The target is an Arm DNA-binding domain-containing protein from Flavobacterium, possibly one domain of it.

Target sequence: MKRKVSILFYAKRAKANVNGLVPIYTRITINGKRIELSSNRFVEISKWSTEAGKMKGNSEEARSINNHLDMLRIQIIDMQMELGLT

Starting nanobody, numbered sequentially like the target: QVQLQESGGGLVQAGGSLRLSCAASGSKFIILQAGWYRQAPGKEREFVAGINVFGVTEYADSVKGRFTISRDNDTVYLQMNSLKPEDTAVYYCAAVALLSDPSLGFRDYWGQGTQVTVSS

Folding the sequences together gives this model.
């Protein structure tokens, strides 16, 4: 079973703007190859959980950002389930 | 696999507009990034515009404000306004797609190109 797609969401601190907002990037890794994508979302670094790979809390902003990021994860899972089921 | 097919090229006078389309078809896939490149005779292929799965866009400086990239499911569009003779080139669609079989990983795909000619 080759389910080796790793998806990481992270705040790319090197690209922070002067207001302390940091763009969120997505890294997809398969078999040692990876691609990085801007997610068109920004977060205050203090509100980002590196360990959880998402924005902290249950605010409207947090839900919006975390759902935006999870759409890709869900698409990948759905595609993999079609392969794995039958 | 995935096949990319461009359309919408042609001849247009300077100041005119064209809209290119790139339709992706094939086995199940997710397009992670897609974009347009162009190559004029005697020149190297150059980046024009790109869009990723999150809708983030990027443009070459030479086309900013005139070209707009967008996507609708598995079709990518390039709206080209205020065309100049310097925009004359073969335009290629390119994509990075994640295939349904994870062991295949992601792959780069290219279309065969569509000619855009801008007359003065």
């Amino acid at each position: 079973m080759k389910r080796k797609v790793s998806i990481l969401f992270y705040a790319k601190r090197a690209k922070a703007n002067v207001n302390g907002l940091v763009p969120i990037y997505t890294r997809i890794t398969i078999n040692g190859k990876r691609i990085e994508l801007s997610s068109n979302r920004f977060v205050e670094i203090s509100k980002w959980s590196t360990e959880a790979g998402k924005m902290k809390g249950n605010s409207e902003e947090a839900r919006s950002i975390n759902n935006h990021l999870d759409m890709l994860r869900i698409q990948i899972i759905d595609m993999q389930m079609e392969l794995g089921l039958t | 696999q995935v096949q990319l097919q461009e359309s919408g090229g042609g001849l247009v006078q300077a100041g005119g507009s064209l809209r290119l389309s790139c339709a992706a078809s094939g086995s199940k896939f997710i397009i992670l990034q897609a974009g347009w490149y162009r190559q004029a005779p005697g020149k190297e292929r150059e980046f024009v515009a790109g869009i990723n799965v999150f809708g983030v866009t990027e443009y070459a400086d030479s086309v900013k404000g005139r070209f707009t990239i967008s996507r609708d499911n598995d079709t990518v569009y390039l709206q080209m306004n205020s065309l100049k003779p310097e925009d004359t080139a073969v335009y290629y669609c390119a994509a990075v797609a994640l295939l349904s079989d994870p062991s295949l990983g992601f792959r780069d795909y290219w279309g065969q190109g569509t000619q855009v000619t801008v007359s003065s």

The structures and outcomes below are a structural model's predictions, plausible but never measured.

## Trial 1

Judge the nanobody with p.Phe54Gly in CDR2 and p.Val96Glu, p.Ser100Phe and p.Gly105Thr in CDR3: does binding drop? Yes, it is predicted to drop sharply, so the starting design remains the running best.

The variant cannot be placed reliably. Phe54 had rested against target Thr26, Leu37, Ser39, His68 and Leu72, a surface glycine cannot cover. Glu96 also puts a charge where valine met target Ile35. Either could be costly.

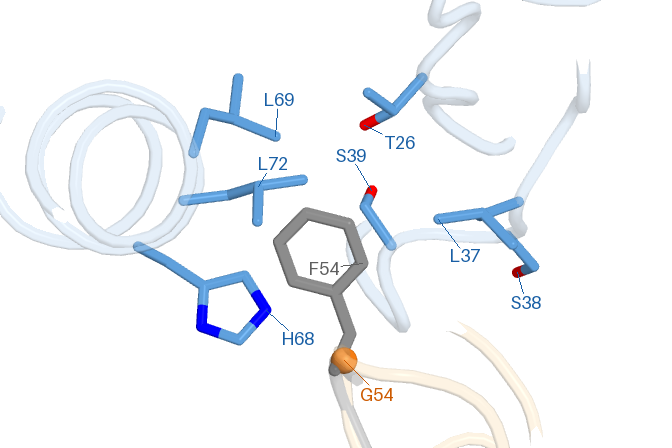
p.Phe54Gly, laid onto the earlier pose near target Thr26, Leu37 and Leu72, with the old side chain gray, the new orange and the target's residues blue. Dashes in these pictures mark polar contacts in a single prediction; the text follows the consensus of the predictions, so the two can differ.

## Trial 2

Would p.Gln33Glu in CDR1 count as affinity-maturing? Yes, it is predicted to mature affinity, and the variant becomes the running best.

Glutamate touches target Ile35 and Leu37 just as glutamine did, but the pose shifts. Binder Ile30 leaves target Gln75 and Ile76 for Leu83, Leu32 gains target Met79, and Lys28 loses its salt bridge to target Glu82. The reseating may explain the gain, though the contacts do not show why the charge helps.

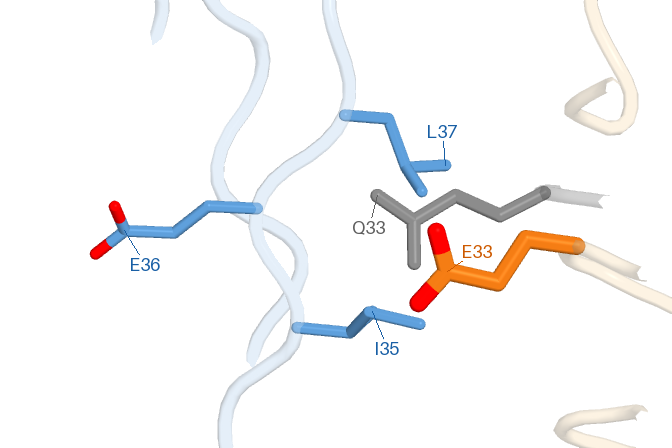
p.Gln33Glu beside target Ile35, Glu36 and Leu37.

## Trial 3

How do p.Glu33Met, p.Phe54Ser and CDR3's p.Leu99Glu change affinity? They probably lower it greatly, and are dropped.

No dependable complex emerges. In the running best, Phe54 joins target strand residues Thr26 and Leu37 to helix residues Leu72, Gln75 and Ile76. Small, polar serine is unlikely to span them, although the useful Glu33 disappears too.

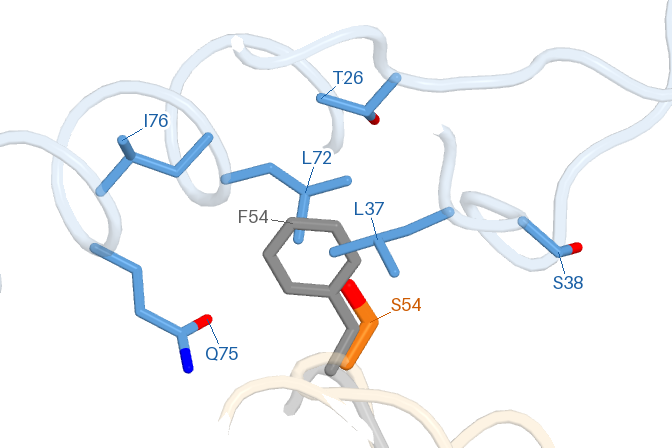
p.Phe54Ser, laid onto the earlier pose near target Leu37, Leu72 and Ile76.

## Trial 4

Judge p.Leu32Phe in CDR1 with p.Ser100Asp and p.Phe106Tyr in CDR3: does binding drop? Yes, the model expects a drop, and the running best stands.

Phe32 exchanges target Ile35 and Met79 for Ile28, which Tyr106 no longer reaches. Asp100 gives up a backbone hydrogen bond to target Arg3 and lies against Leu83, an awkward partner for a charge. The blame cannot be divided.

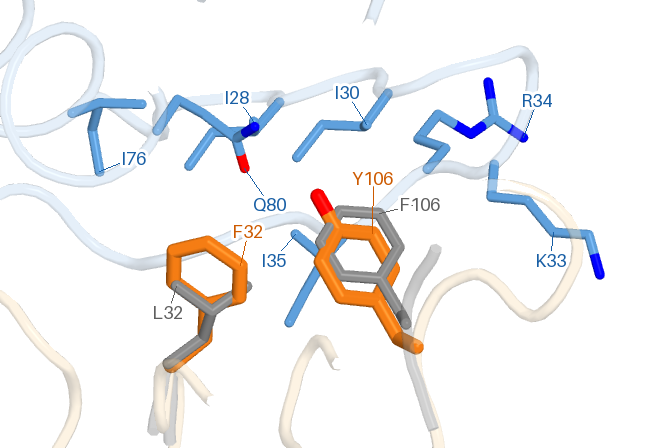
p.Phe106Tyr and p.Leu32Phe near target Ile28, Ile30 and Ile35.

## Trial 5

Would p.Lys28Ile and p.Glu33Leu in CDR1, with p.Phe54Ser and p.Leu99Met, mature affinity? No, they are predicted to erode it badly, and none is kept.

The model finds no convincing placement. Lys28 had lain along target Glu82, Leu83 and Thr86, where isoleucine would offer less reach and no charge. As in trial 3, both Phe54 and Glu33 are gone, so we cannot separate their effects.

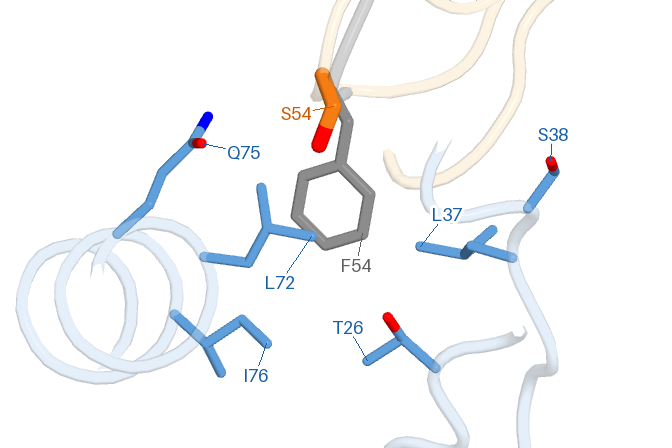
p.Phe54Ser, laid onto the earlier pose among target Thr26, Leu37 and Leu72.

## Trial 6

How does affinity respond to p.Lys28Ile, p.Phe54Ala and CDR3's p.Asp101His and p.Pro102Asn? It probably falls steeply, so these are discarded.

The pose is uncertain even with Glu33 present, adding to the suspicion that position 54 needs bulk. However, Asp101 and Pro102 had made backbone hydrogen bonds to target Arg3 and Asn31, respectively, and removing proline could loosen that loop.

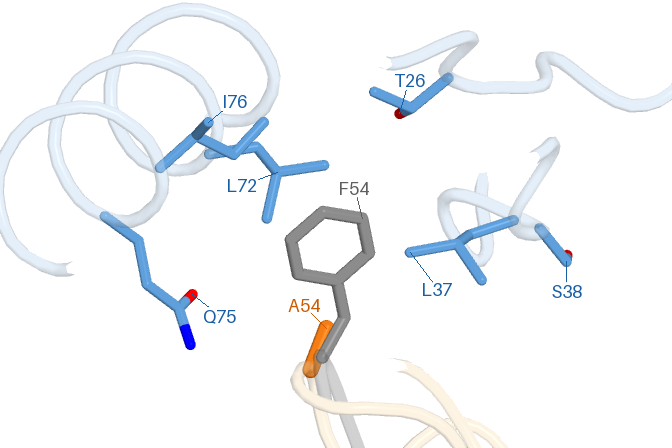
p.Phe54Ala, laid onto the earlier pose near target Leu37, Leu72 and Gln75.

## Trial 7

Judge p.Val96Ile, p.Ser100Gly and p.Gly105Ser, all in CDR3: does binding drop? Yes, it is computed to drop, leaving the running best in place.

Ile96 keeps valine's contact with target Ile35. Gly100 loses the backbone bond to target Arg3, and Ser105 only grazes target Ile30. The pose shifts, pulling binder Ile30 off target Leu83 and Leu32 off Met79. Relocating a flexible glycine may undo part of trial 2's reseating.

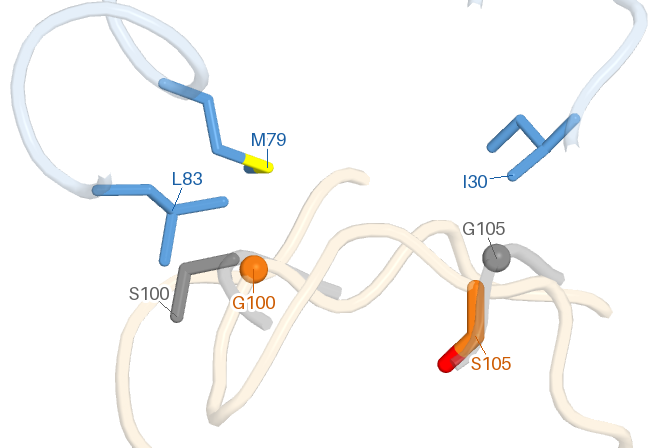
p.Ser100Gly and p.Gly105Ser near target Ile30, Met79 and Leu83, with the old binder laid onto the new pose.

## Trial 8

Would p.Ile30Arg in CDR1, p.Val56Thr in CDR2 and p.Leu98Met in CDR3 mature affinity? Yes, in the model they do, and all enter the running best.

Arg30 preserves isoleucine's contacts with target Met79 and Leu83 and adds a salt bridge to Glu82. That suits a helix with an acid beside hydrophobic residues, since arginine has a long stem and a positive tip. Thr56 leaves target Asn40 but hydrogen bonds to the Ser38 backbone. Met98 keeps target Ile30 and Leu83 while losing Arg3. Credit belongs to the set.

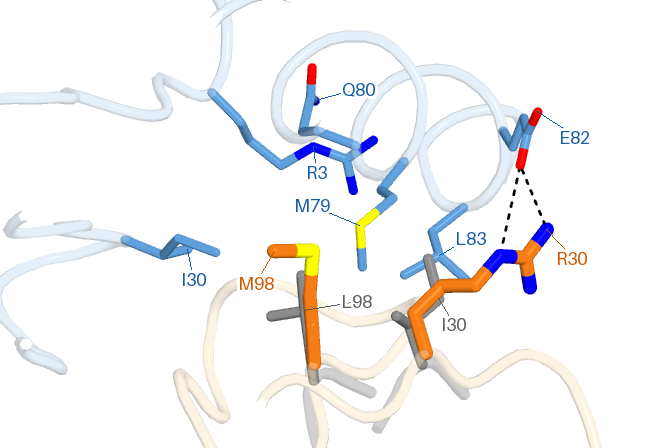
p.Leu98Met and p.Ile30Arg near target Ile30, Met79, Glu82 and Leu83.

## Trial 9

How does p.Met98Thr alone change affinity? It probably lowers it severely, so Met98 stays.

This one change leaves the model without a trustworthy pose. Methionine, like leucine before it, reached both strand Ile30 and helix Leu83 of the target. Threonine is presumably too short and polar to bridge them.

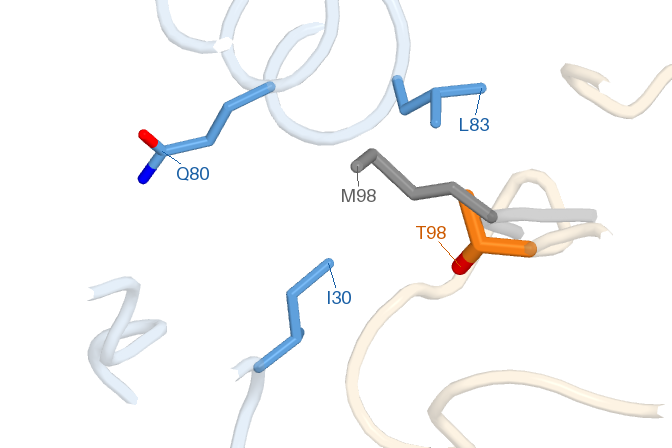
p.Met98Thr near target Ile30, Gln80 and Leu83.

## Trial 10

Judge p.Leu104Met in CDR3: does binding drop? No, predicted binding holds about steady, and the change is not adopted.

Leucine has no consistent target partner here, and methionine merely brushes target Lys33. Binder Lys28 slips off target Thr86 at little apparent cost. Exchanging similar side chains at the margin seems to matter little.

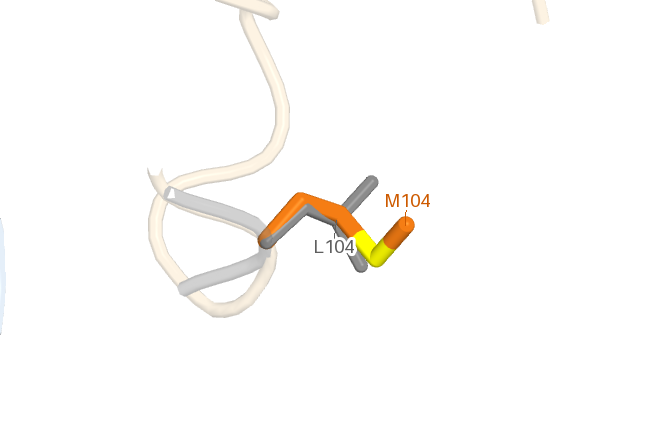
p.Leu104Met, with no target residue close enough to be drawn.

## Trial 11

Would p.Phe29Tyr and p.Leu32Phe in CDR1, with p.Val53Ala in CDR2, mature affinity? No, they are expected to erode it heavily, and are rejected.

Tyr29 skims target Leu83 as before, and Ala53 retains both target Met79 and the backbone bond to Gln75. Phe32 trades target Ile35 for Ile28 and Met79, while Phe106 loses target Lys33. The ring at 32 may crowd the interface, as trial 4 also allows, but the contacts hardly explain so large a loss.

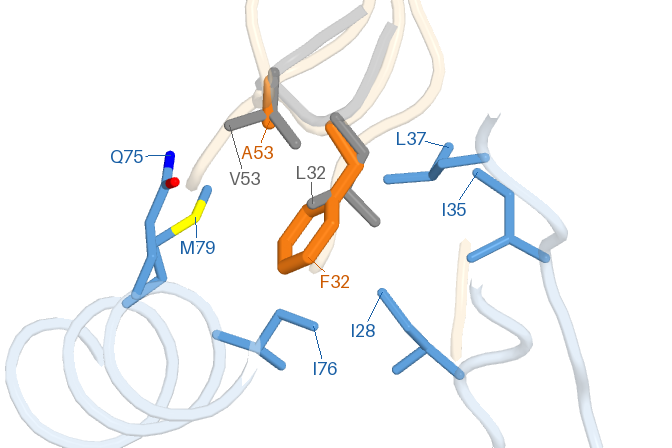
p.Leu32Phe and p.Val53Ala near target Ile28, Ile35, Gln75 and Met79.

## Trial 12

What do p.Arg30Trp, p.Phe54Val and p.Phe106Trp do to affinity? They probably reduce it drastically, and the running best stands.

No reliable docking remains. Trp30 cannot form the salt bridge to target Glu82, and Val54 has less reach than phenylalanine. Trp106 must fit a larger ring where Phe106 met target Ile28, Ile30 and Lys33 through Ile35. Any of these could contribute.

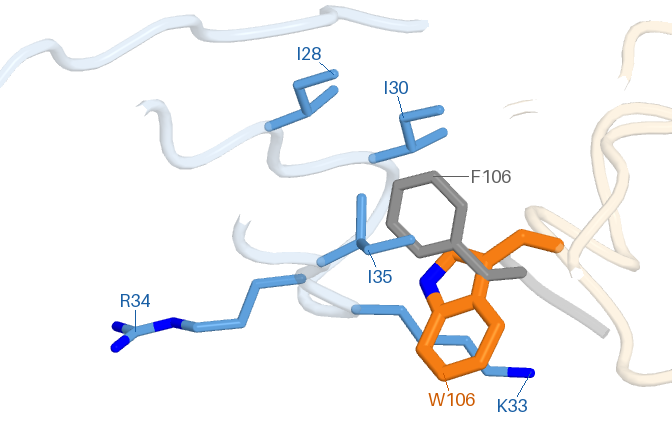
p.Phe106Trp near target Ile28, Ile30, Lys33 and Ile35.

## Trial 13

Judge p.Thr56Val: does binding drop? No, it is modelled as roughly level, and Thr56 is retained.

Valine loses the hydrogen bond to the target's Ser38 backbone but still touches that residue and regains Asn40. Since this reversal costs so little, trial 8's gain likely came mainly from Arg30, Met98 or both.

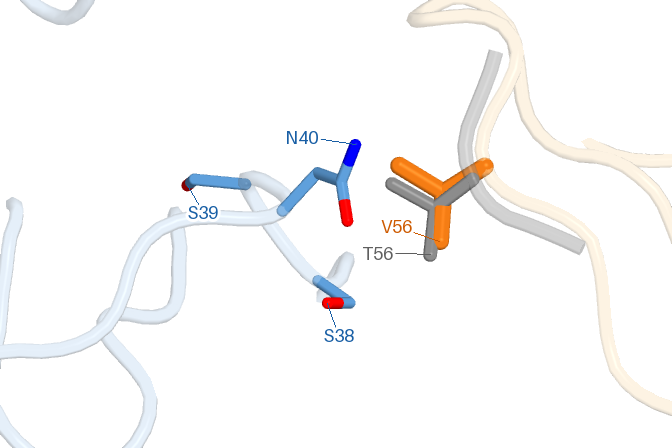
p.Thr56Val beside target Ser38, Ser39 and Asn40.

## Trial 14

Would p.Ser100Ala count as affinity-maturing? No, predicted affinity stays essentially flat, and Ser100 remains.

Both small side chains sit against target Leu83. The serine hydroxyl apparently adds little to this hydrophobic contact.

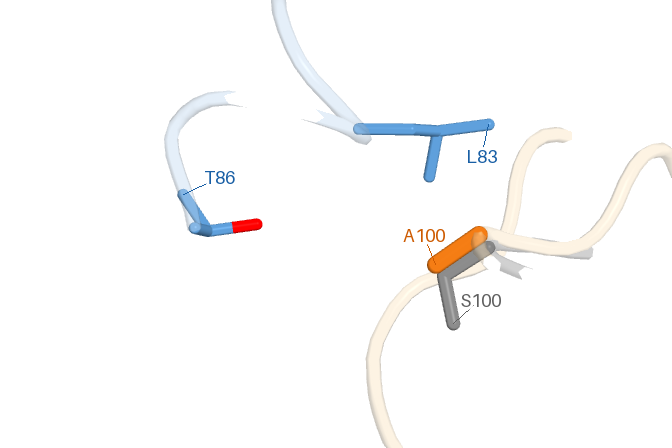
p.Ser100Ala near target Leu83 and Thr86.

## Trial 15

How does p.Phe54Trp alone change affinity? It probably lowers it, so Phe54 stays.

Tryptophan keeps target Thr26, Leu37, Leu72 and Ile76, adds Ser38 and hydrogen bonds to Gln75. Yet its neighbors pay: Val53 loses its backbone bond to target Gln75, and Thr56 its bond to the Ser38 backbone. The larger ring seems to displace CDR2, so extra contact need not mean a better fit.

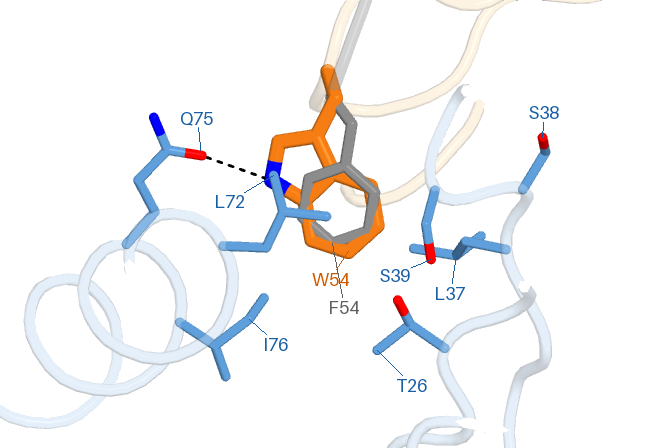
p.Phe54Trp among target Leu37, Ser38, Leu72 and Gln75.

## Trial 16

Judge p.Ala97Val, p.Asp101Gln, p.Phe106Leu and p.Arg107Ala, all in CDR3: does binding drop? No, it is predicted to climb, and this becomes the running best.

Leu106 gives up target Ile28 but keeps Ile30 and Lys33 through Ile35, adding a backbone hydrogen bond to Lys33. Leu104 now meets target Ile30 and replaces Ser103 as the backbone partner of target Asn31. Val97 and Gln101 make no lasting contact, and Ala107 just skirts target Lys33.

The smaller leucine may let the loop settle against the strand, and removing Arg107 may ease repulsion from that lysine. Neither idea is tested alone.

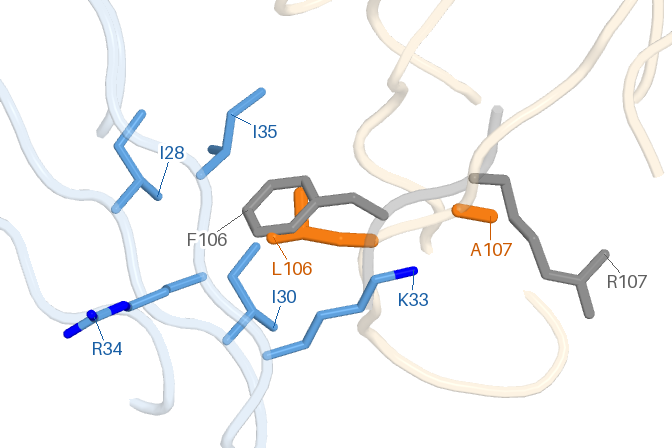
p.Phe106Leu and p.Arg107Ala near target Ile30, Lys33, Arg34 and Ile35.

## Trial 17

Would p.Val96Thr mature affinity? No, computed affinity stays about flat, and Val96 is kept.

Threonine has nearly valine's shape and makes the same contact with target Ile35. This site appears to tolerate a hydroxyl.

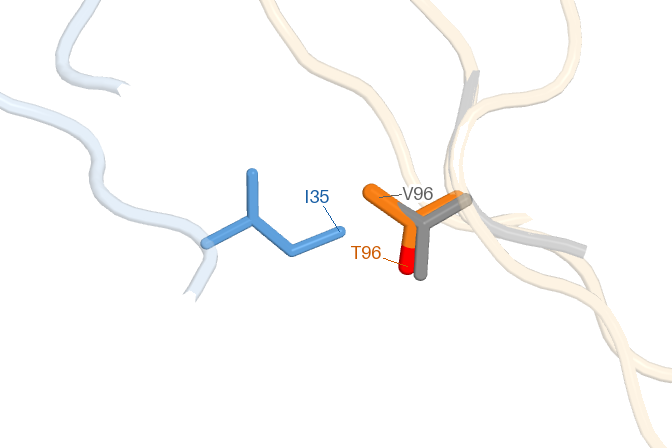
p.Val96Thr beside target Ile35.

## Trial 18

How do p.Asn52Asp and p.Phe54Tyr in CDR2, with p.Leu99Thr and p.Ser100Tyr in CDR3, change affinity? They probably lower it greatly, and none is carried forward.

The model cannot settle on a pose. Asn52 had touched target Leu37 and hydrogen bonded to the Ser38 backbone, and aspartate lacks its donor group. Tyr54 brings a hydroxyl to a largely hydrophobic site, while Tyr100 may crowd target Leu83. The cause remains open.

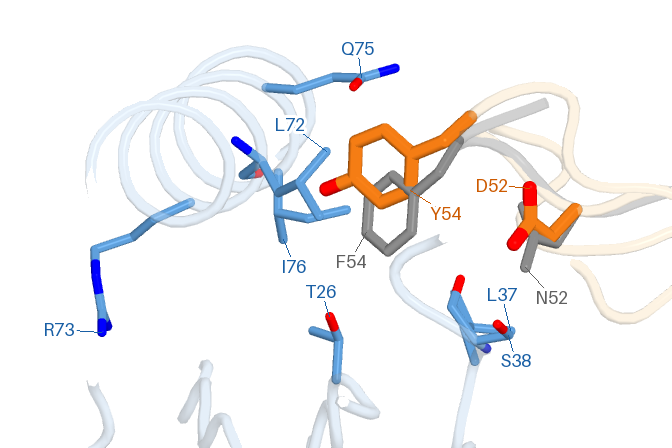
p.Phe54Tyr and p.Asn52Asp, laid onto the earlier pose near target Leu37, Ser38 and Leu72.

## Trial 19

Judge p.Phe54Leu with CDR3's p.Leu99Val and p.Asp108Ser: does binding drop? Yes, it is expected to drop, and the running best stands.

Leu54 holds target Leu37 and Leu72 but misses Thr26, Gln75 and Ile76. Val99 remains marginal at target Leu83, and Ser108 loses aspartate's faint contact with target Lys33. The backbone bonds of Leu104 and Leu106 also vanish. Leucine may underfill the site, though the CDR3 changes could share the blame.

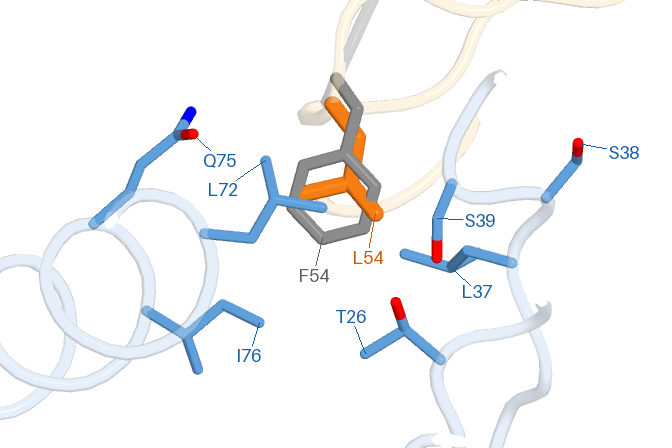
p.Phe54Leu among target Thr26, Leu37, Leu72 and Ile76.

## What this target wants

The best design comes from trial 16, carries the changes of trials 2 and 8 as well, and is predicted to bind far better than the start.

Final sequence: QVQLQESGGGLVQAGGSLRLSCAASGSKFRILEAGWYRQAPGKEREFVAGINVFGTTEYADSVKGRFTISRDNDTVYLQMNSLKPEDTAVYYCAAVVMLSQPSLGLADYWGQGTQVTVSS

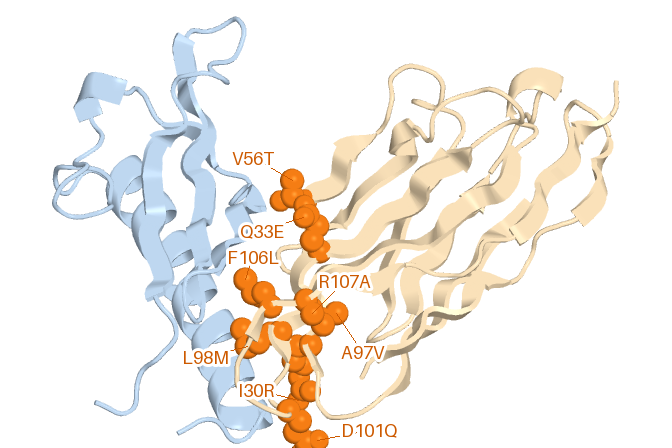
The final complex, with the target pale blue, the binder pale orange and side chains that differ from the start as orange spheres.

The predictions favor hydrophobic side chains of the right size between the target's strands and helix. Binder position 54 is best as phenylalanine, covering target Thr26, Leu37, Leu72, Gln75 and Ile76. Position 98 needs a long nonpolar side chain such as methionine to span target Ile30 and Leu83. Leu32 meets target Ile35 and Met79, while Leu104 and Leu106 lie against target Ile30.

The favored polar contacts are Arg30's salt bridge to target Glu82, Asn52's bond to the target Ser38 backbone, and backbone bonds from Val53, Leu104 and Leu106 to target Gln75, Asn31 and Lys33, respectively. Glutamate is preferred to glutamine at 33, perhaps through the pose. Positions 56 and 96 accept valine or threonine, and 100 accepts serine or alanine.

The predictions argue most directly against threonine at 98 and tryptophan at 54. Smaller residues or tyrosine at 54, and phenylalanine at 32, also look unfavorable, though these appear only alongside other changes.